# Redesigning a nanobody against cell division cycle protein 20

The nanobody covers a surface of cell division cycle protein 20 (Cdc20) built mostly from loops, with a few strand residues. Charged side chains mingle there with aromatic and other nonpolar ones.

Target sequence: MPARPRTTLHEHSAAVKALAWCPWERHLLASGGGTADRCIKFWHGATGASLQSVHTGSQVCGLLWSPSERELLSSHGFSQNELCLWSYPRMTRLREFTGHTARVLHIALSPDGGSVVSAAADETLRFWNVFAPRGAASTRFGSAAHFAAQCGIR

Starting nanobody: QVQLVESGGGLVQAGGSLRLSCAASGFISDDNYIHWYRQAPGKEREWVAAILLLNDNTHYADSVKGRFTISRDNAKNTVYLQMNSLKPEDTAVYYCNVAVLGRGGRTDDYWGQGTQVTVSS

Backbone model:
Amino acid sequence: MPARPRTTLHEHSAAVKALAWCPWERHLLASGGGTADRCIKFWHGATGASLQSVHTGSQVCGLLWSPSERELLSSHGFSQNELCLWSYPRMTRLREFTGHTARVLHIALSPDGGSVVSAAADETLRFWNVFAPRGAASTRFGSAAHFAAQCGIR
Amino acid sequence: QVQLVESGGGLVQAGGSLRLSCAASGFISDDNYIHWYRQAPGKEREWVAAILLLNDNTHYADSVKGRFTISRDNAKNTVYLQMNSLKPEDTAVYYCNVAVLGRGGRTDDYWGQGTQVTVSS
């Protein structure tokens, strides 16, 4: 077998800075674009089909899927240096997490899913309670639980 | 429990058409995709099409784009695959599928029993 990519996807208009496979939907991939792009894009990873593109307004430096809810966390740079929690597939902004004073470069999930750590150009690590831990009933904060309860179909 | 039951398969000549149905029972949130997959003898199962229940957005593998159409009837809780301009290479068992995120992060993967489509030359 030749050592080359199975497929190449060219739709982002800046450096692709963020990448995350969804743990609960087969083949669902999210990618995030840099300053000239500012989009989260969704793909069927087996075929390369484009599923959705969402303009966020700021470069997308990190992406992390929830292990327990249909949610995606993104991290950003200028001007707010925020983390943003989205519902999937609606891509509604459920909550923003601010505090970093420079671009949020990386985010990671604890093994039990209860903590997110962010690493930023402000030389800090910050810890957040974003998602429900695996296997726990969750009321981790009001806004995400409120939106889930209002939908009535989930 | 979710159950999926496919129907509508059969034997058809190349260039012909078939419509497959996937009847769902049990609760499926509109946040889910319903997928069609197919598996030819001796080959791996391959993805064919998907529909997002929230807004009926549809997606297709390149091999079927322009020939197959996925749709649904919400009132009947049924997803369809209209297959036109059929080719012998479309011969396979066709499956519908949903992956449901349960409480605590468990993903439950539901498949129907499959329906055979045979396209003769």
């Amino acid at each position: 077998m030749p050592a080359r990519p199975r497929t190449t996807l060219h739709e982002h208009s800046a450096a692709v800075k963020a990448l995350a496979w969804c743990p609960w939907e087969r083949h669902l991939l999210a990618s995030g674009g840099g300053t000239a792009d500012r989009c989260i894009k969704f793909w069927h990873g087996a075929t390369g089909a484009s599923l959705q593109s969402v303009h966020t307004g700021s470069q997308v430096c990190g992406l992390l899927w929830s292990p327990s809810e249909r949610e995606l966390l993104s991290s950003h740079g200028f001007s707010q240096n925020e983390l943003c929690l989205w519902s999937y597939p609606r891509m509604t902004r459920l909550r923003e997490f601010t505090g970093h004073t420079a671009r949020v470069l990386h985010i990671a999930l604890s093994p039990d899913g209860g903590s997110v750590v962010s690493a930023a150009a402000d030389e800090t690590l910050r810890f957040w309670n974003v998602f429900a831990p695996r296997g726990a009933a969750s009321t981790r904060f009001g806004s995400a639980a409120h939106f889930a309860a209002q939908c009535g179909i989930r | 429990q979710v159950q999926l039951v496919e129907s509508g398969g059969g034997l058809v000549q190349a260039g012909g058409s078939l419509r497959l149905s996937c009847a769902a029972s049990g609760f499926i949130s509109d946040d889910n995709y319903i997928h069609w997959y197919r598996q030819a003898p001796g080959k791996e199962r391959e993805w064919v099409a998907a529909i997002l229940l929230l807004n009926d957005n549809t997606h297709y593998a390149d091999s079927v784009k322009g020939r197959f159409t996925i749709s649904r009837d919400n009132a009947k809780n049924t997803v369809y695959l209209q297959m036109n301009s059929l080719k012998p290479e479309d011969t396979a068992v066709y499956y519908c599928n949903v992956a449901v995120l349960g409480r605590g992060g468990r993903t439950d993967d539901y498949w129907g029993q499959g329906t055979q489509v045979t396209v003769s030359s």

All structures and binding outcomes here are computer predictions, not measurements. Numbering is sequential along each chain and follows no antibody scheme. Substitutions are always in the binder, and each variant is built on and compared with the running best, which changes only where stated.

## Variant 1

Q: What does L101F/G105E do in CDR3?

A: Predicted affinity decreases sharply. Binder L101 lay against target W24, S68, E69 and R70, while G105 grazed target P67 and S68. The variant cannot be placed reliably, so contacts cannot show which larger side chain matters.

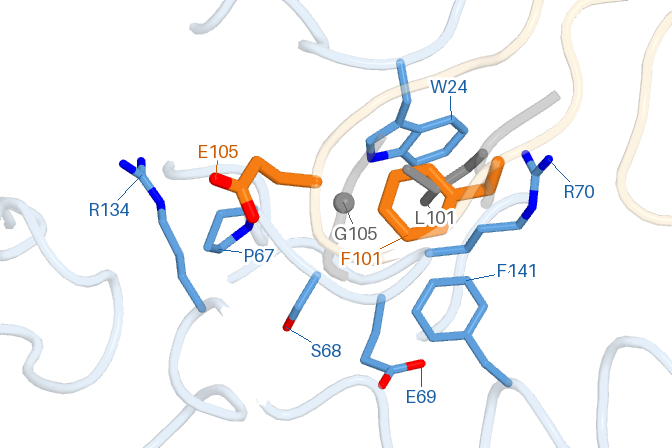
L101F/G105E near target W24, S68 and R70, with old side chains gray, new ones orange and target residues blue. Dashes in these pictures mark polar contacts in a single prediction; a bond that most other predictions lack is treated as absent in the text.

## Variant 2

Q: How does L101F/G104D fare?

A: Predicted affinity decreases. Binder G104 originally skimmed target R134 and G135, and the new binding geometry is uncertain. The recurring phenylalanine may fit the leucine's site poorly, though neither variant isolates it.

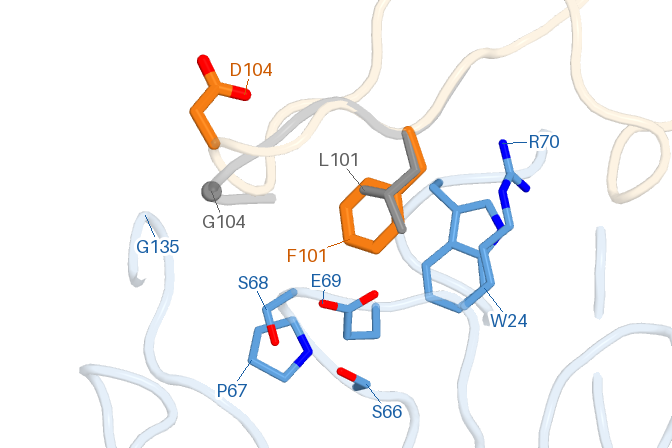
L101F/G104D with target W24, R70 and G135.

## Variant 3

Q: What follows from H59F/V100I, in CDR2 and CDR3?

A: Predicted affinity increases, making this the running best. Binder residue 59 still rests on target L51, and residue 100 still brushes target R70. Phenylalanine may suit the nonpolar leucine better than histidine does, but either substitution could be responsible.

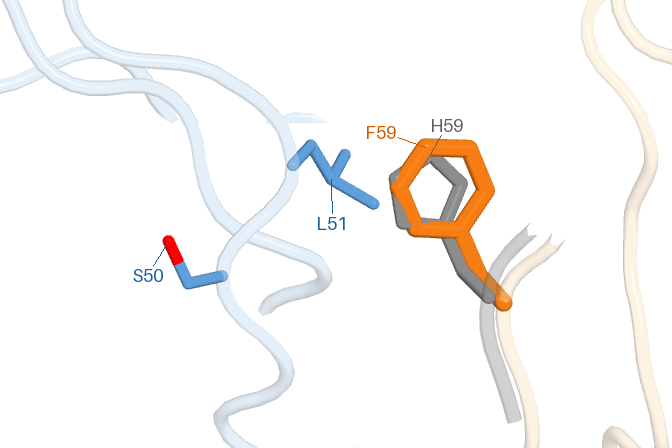
H59F beside target S50 and L51.

## Variant 4

Q: What happens with L54I/F59H/I100V?

A: There is a large decrease in predicted affinity. In CDR2, L54 met target P89 and R90, whereas isoleucine meets only R90. Binder D31 also loses its contact with target R70. Branching nearer the backbone may spoil the fit, but the previous substitutions are undone too.

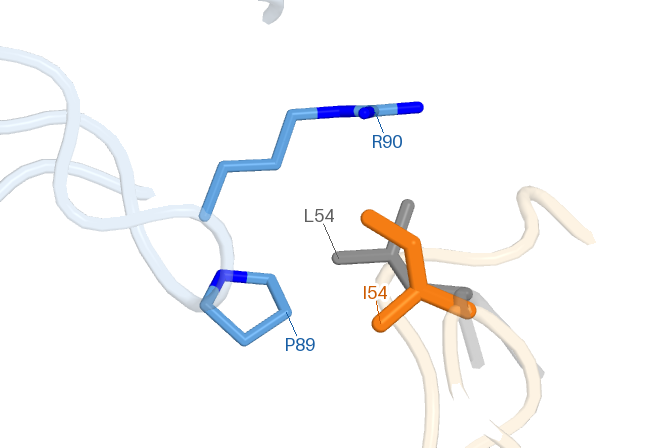
L54I beside target P89 and R90.

## Variant 5

Q: How does CDR3 respond to L101I/G104P?

A: Predicted affinity decreases steeply. In the running best, binder G104 forms backbone hydrogen bonds with target G135 and A136. Proline restricts the backbone and lacks an amide hydrogen, so it may disrupt that pairing, while isoleucine reshapes position 101. No dependable placement emerges to check either idea.

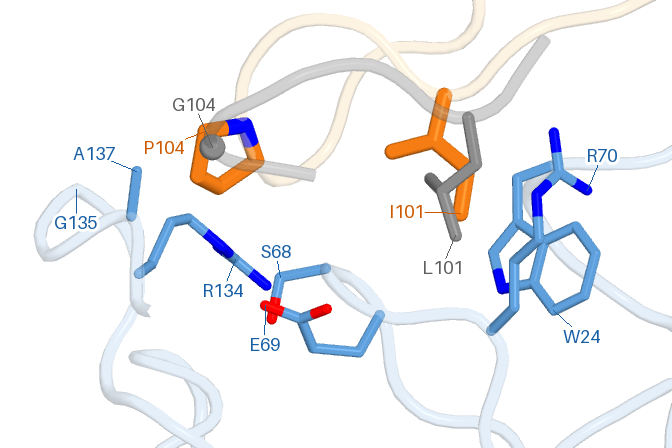
L101I/G104P with target W24, R70 and G135.

## Variant 6

Q: What is the effect of N57S/G102Y/T107V?

A: Predicted affinity increases, and all three substitutions are carried forward. Binder residue 107 stays against target W24, where replacing a hydroxyl with a methyl plausibly suits the indole ring. Binder Y102 gains a glancing contact with target S68, and framework W47 gains contact with target A49. CDR2 residue 57 has no lasting target contact before or after. The credit cannot be divided.

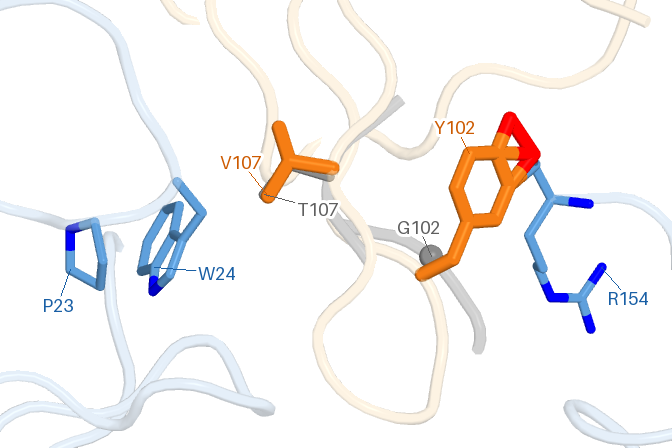
T107V and G102Y with target P23, W24 and R154.

## Variant 7

Q: What comes of Y33D/L54K, in CDR1 and CDR2?

A: Predicted affinity decreases greatly. Binder Y33 leaned on target E25 and Y88, hydrogen-bonding to the latter, and L54 covered target P89 and R90. The variant's position is unresolved, but aspartate near target E25 and lysine near target R90 could each bring like charges together.

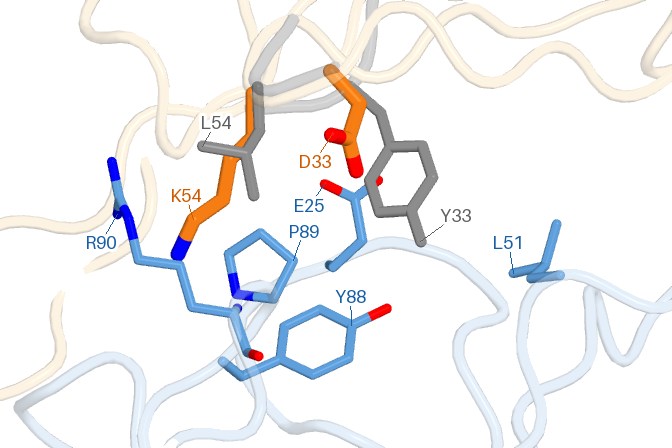
Y33D/L54K laid onto the earlier design's pose, with target E25, Y88, P89 and R90.

## Variant 8

Q: Where does D31S/L52R/D109E lead?

A: To a large decrease in predicted affinity, with no trustworthy binding geometry. Binder D31 had formed a salt bridge with target R90, L52 had touched target P89, and D109 had paired with target R26. Removing a charge, adding one at a nonpolar contact and lengthening an acid could each contribute.

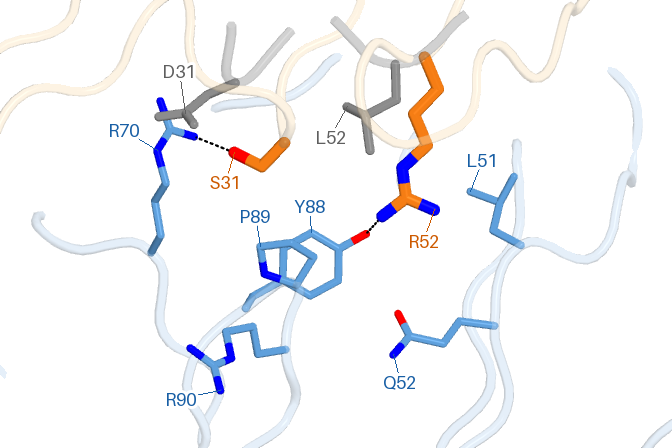
D31S and L52R with target R70, P89 and R90.

## Variant 9

Q: What does F59H/Y102R do?

A: Predicted affinity is essentially unchanged, and the running best stands. Binder H59 keeps contact with target L51 but loses the one F59 had with target S50. Binder R102 grazes target S68 as tyrosine did. Both positions seem tolerant here, unless opposing effects cancel.

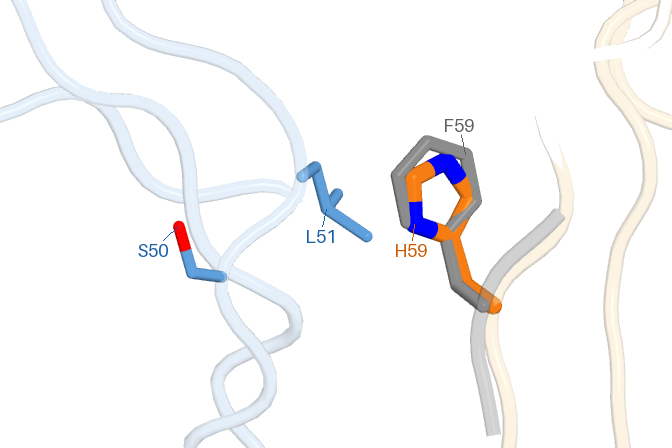
F59H beside target S50 and L51.

## Variant 10

Q: How does Y33A/R103G turn out?

A: Predicted affinity decreases substantially. Alanine gives up the tyrosine's contacts with target E25 and Y88, and binder L52 parts from target P89. Binder residue 103 merely trades a faint contact with target S138 for one with S68, so the missing ring is the likelier cause.

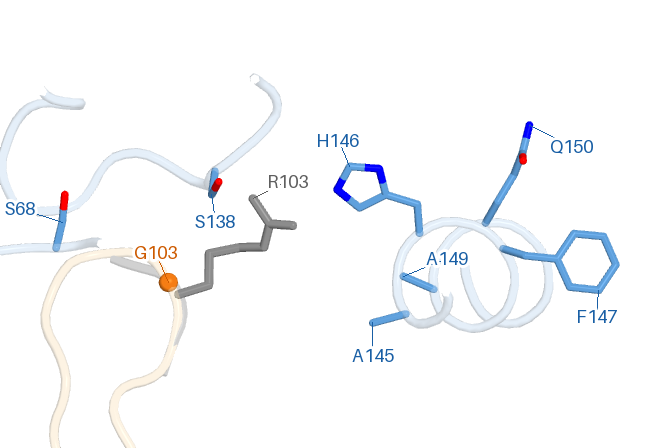
R103G with target S68 and S138.

## Variant 11

Q: What about Y33F/L101I/D109L?

A: A large decrease in predicted affinity follows. Binder F33 still touches target Y88 but loses the hydrogen bond and the contact with target E25. Binder I101 no longer reaches target E69, and L109 forfeits the salt bridge to target R26. A new bridge from binder R103 to target E69 apparently cannot compensate.

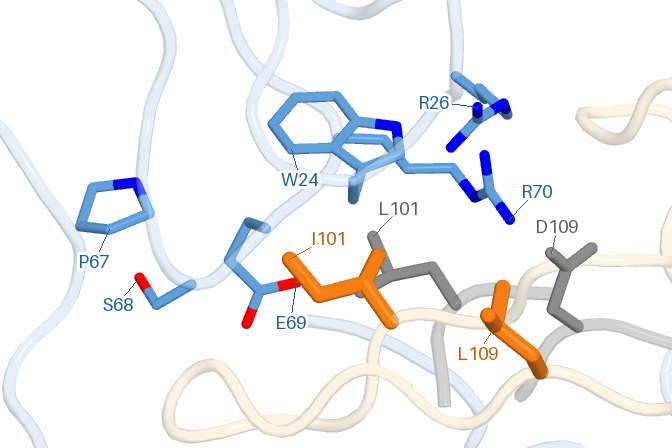
L101I and D109L with target W24, R26 and E69.

## Variant 12

Q: What results from D30R/G105D?

A: Predicted affinity decreases sharply. Binder D105 gains packing against target S68 and a salt bridge to target R134. However, reversing the charge at CDR1 position 30 removes its bridge to target R90, and binder D31 leaves target R70. The CDR1 losses may dominate, or CDR3 may need its glycine.

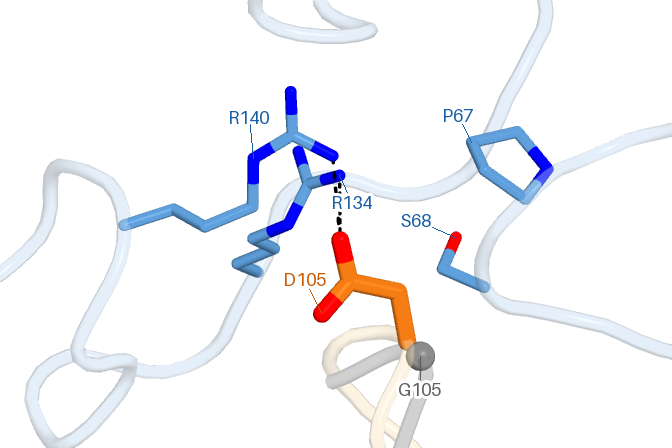
G105D with target P67, S68 and R134.

## Variant 13

Q: How does the binder fare with D30N/L101Q?

A: Its predicted affinity decreases greatly. Neutral N30 loses the bridge to target R90, and binder D31 again leaves target R70. Binder Q101 stays against target W24 and E69 and hydrogen-bonds with R70, but no longer packs against S68 or R70. Those bonds may not repay the lost packing and charge pairing.

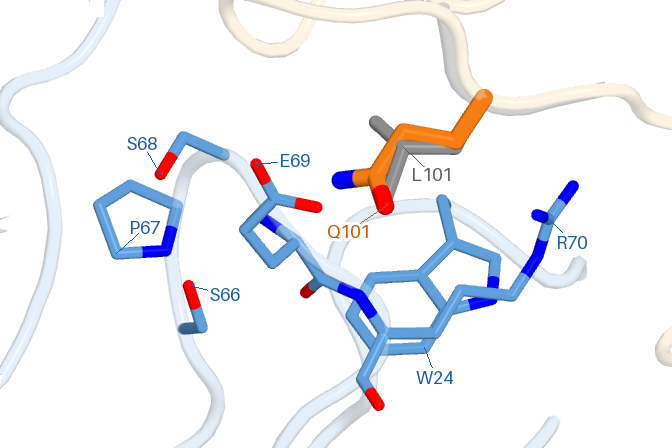
L101Q with target W24, E69 and R70.

## Variant 14

Q: What does F59Y/I100Y/L101S bring?

A: A steep decrease in predicted affinity, and no reliable placement. Serine is probably too small and polar to replace leucine between target W24 and R70. The tyrosines also add bulk at positions that faced target L51 and R70, so the cause remains open.

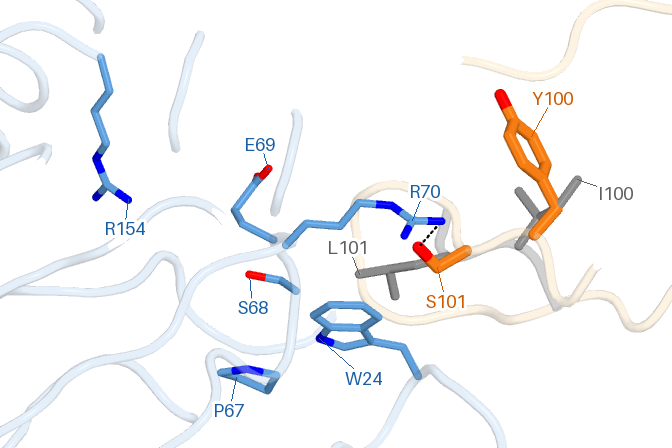
L101S and I100Y with target W24, E69 and R70.

## Variant 15

Q: What happens when CDR3 carries Y102R/R103P/G105I?

A: Predicted affinity decreases by a wide margin. Binder I105 settles against target P67, S68 and R134, but binder residues 102 and 103 lose their light contacts, and G104 loses its backbone hydrogen bond to target G135. Proline and isoleucine may restrict the loop shape that bond requires.

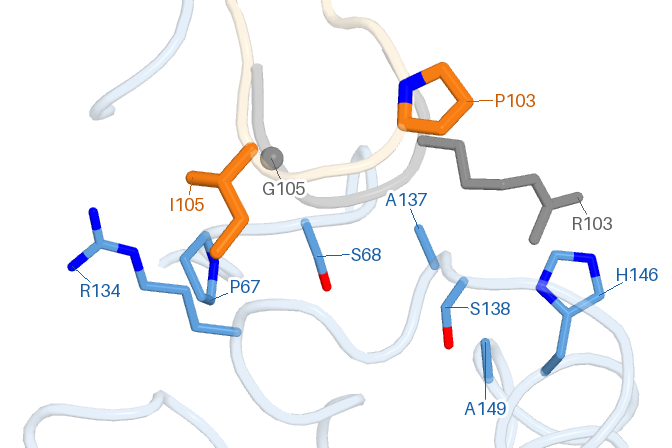
G105I and R103P with target P67, S68, R134 and S138.

## Variant 16

Q: How does L101Q/G105V compare?

A: Predicted affinity decreases heavily, and the binding geometry is uncertain. Glutamine puts a polar group where leucine met target W24, while valine adds bulk where glycine skimmed target P67 and S68. Either could unsettle CDR3.

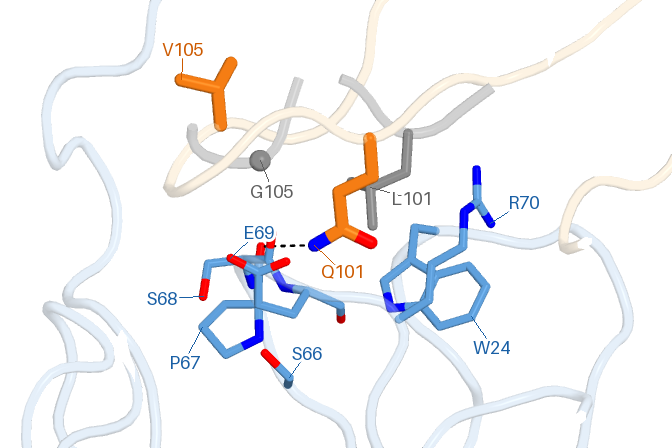
L101Q/G105V with target W24, P67, S68 and R70.

## Variant 17

Q: What is the effect of Y33F/A99L?

A: Predicted affinity increases, giving a new running best. In CDR3, A99 only brushed target W24, E25 and R70, whereas leucine sits against target E25 and R26, plausibly along their carbon stems. Binder N97 gains a hydrogen bond to target R26. Binder F33 loses its hydrogen bond but stays against target E25 and Y88, so the hydroxyl seems dispensable here.

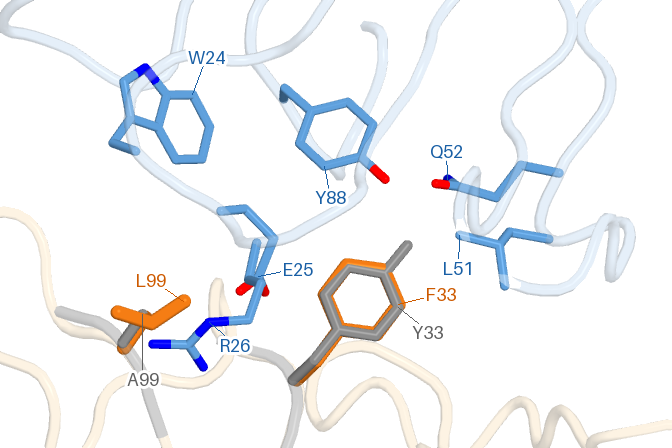
Y33F/A99L with target E25, R26 and Y88.

## Variant 18

Q: What follows from F59H/L99A?

A: Predicted affinity decreases sharply. Alanine returns to glancing contacts, and binder N97 loses its bond to target R26, while H59 still meets target L51. Since F59H was tolerated in variant 9, losing the leucine is the likelier cause.

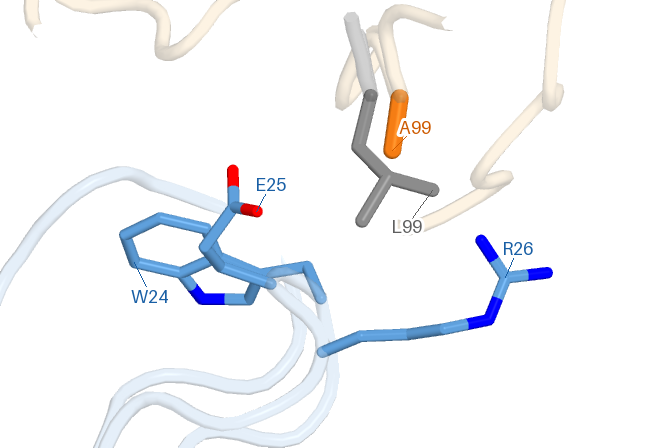
L99A with target W24, E25 and R26.

## What this target wants from a binder

The overall best is variant 17, carrying Y33F/N57S/H59F/A99L/V100I/G102Y/T107V. Its predicted affinity is far above that of the start, and its interface is modelled with confidence.

Final nanobody: QVQLVESGGGLVQAGGSLRLSCAASGFISDDNFIHWYRQAPGKEREWVAAILLLNDSTFYADSVKGRFTISRDNAKNTVYLQMNSLKPEDTAVYYCNVLILYRGGRVDDYWGQGTQVTVSS

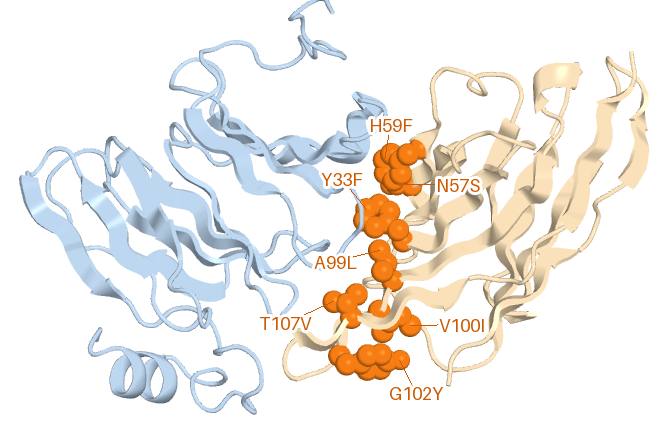
The whole final complex, with the target pale blue, the binder pale orange and side chains that differ from the start as orange spheres.

Because substitutions always came in groups, preferences at single positions are inferences. The predictions favor nonpolar binder side chains of particular shapes: L101 against target W24 and the S68 to R70 loop, L99 against target E25 and R26, and an aromatic ring at 33 against target Y88. Binder L52 and L54 cover target P89, V107 meets target W24, and framework W47 rests on target H44, T47 and A49. Position 59 appears to accept phenylalanine or histidine beside target L51.

Around this packing, the predictions favor acids facing arginines, with binder D31 paired to target R90 and D109 to target R26. Binder D30 also seems worth keeping, although its bridge is not among the final contacts. Hydrogen bonds link binder N32 to target R70, N97 to target R26, and the G104 backbone to target G135.

The predictions disfavor replacing binder L101, G104 or G105, removing the ring at 33, putting positive charges at 52 or 54, and giving up the aspartates. Added contacts alone are a poor guide, since several variants gain them while losing established ones, and their predicted affinity decreases.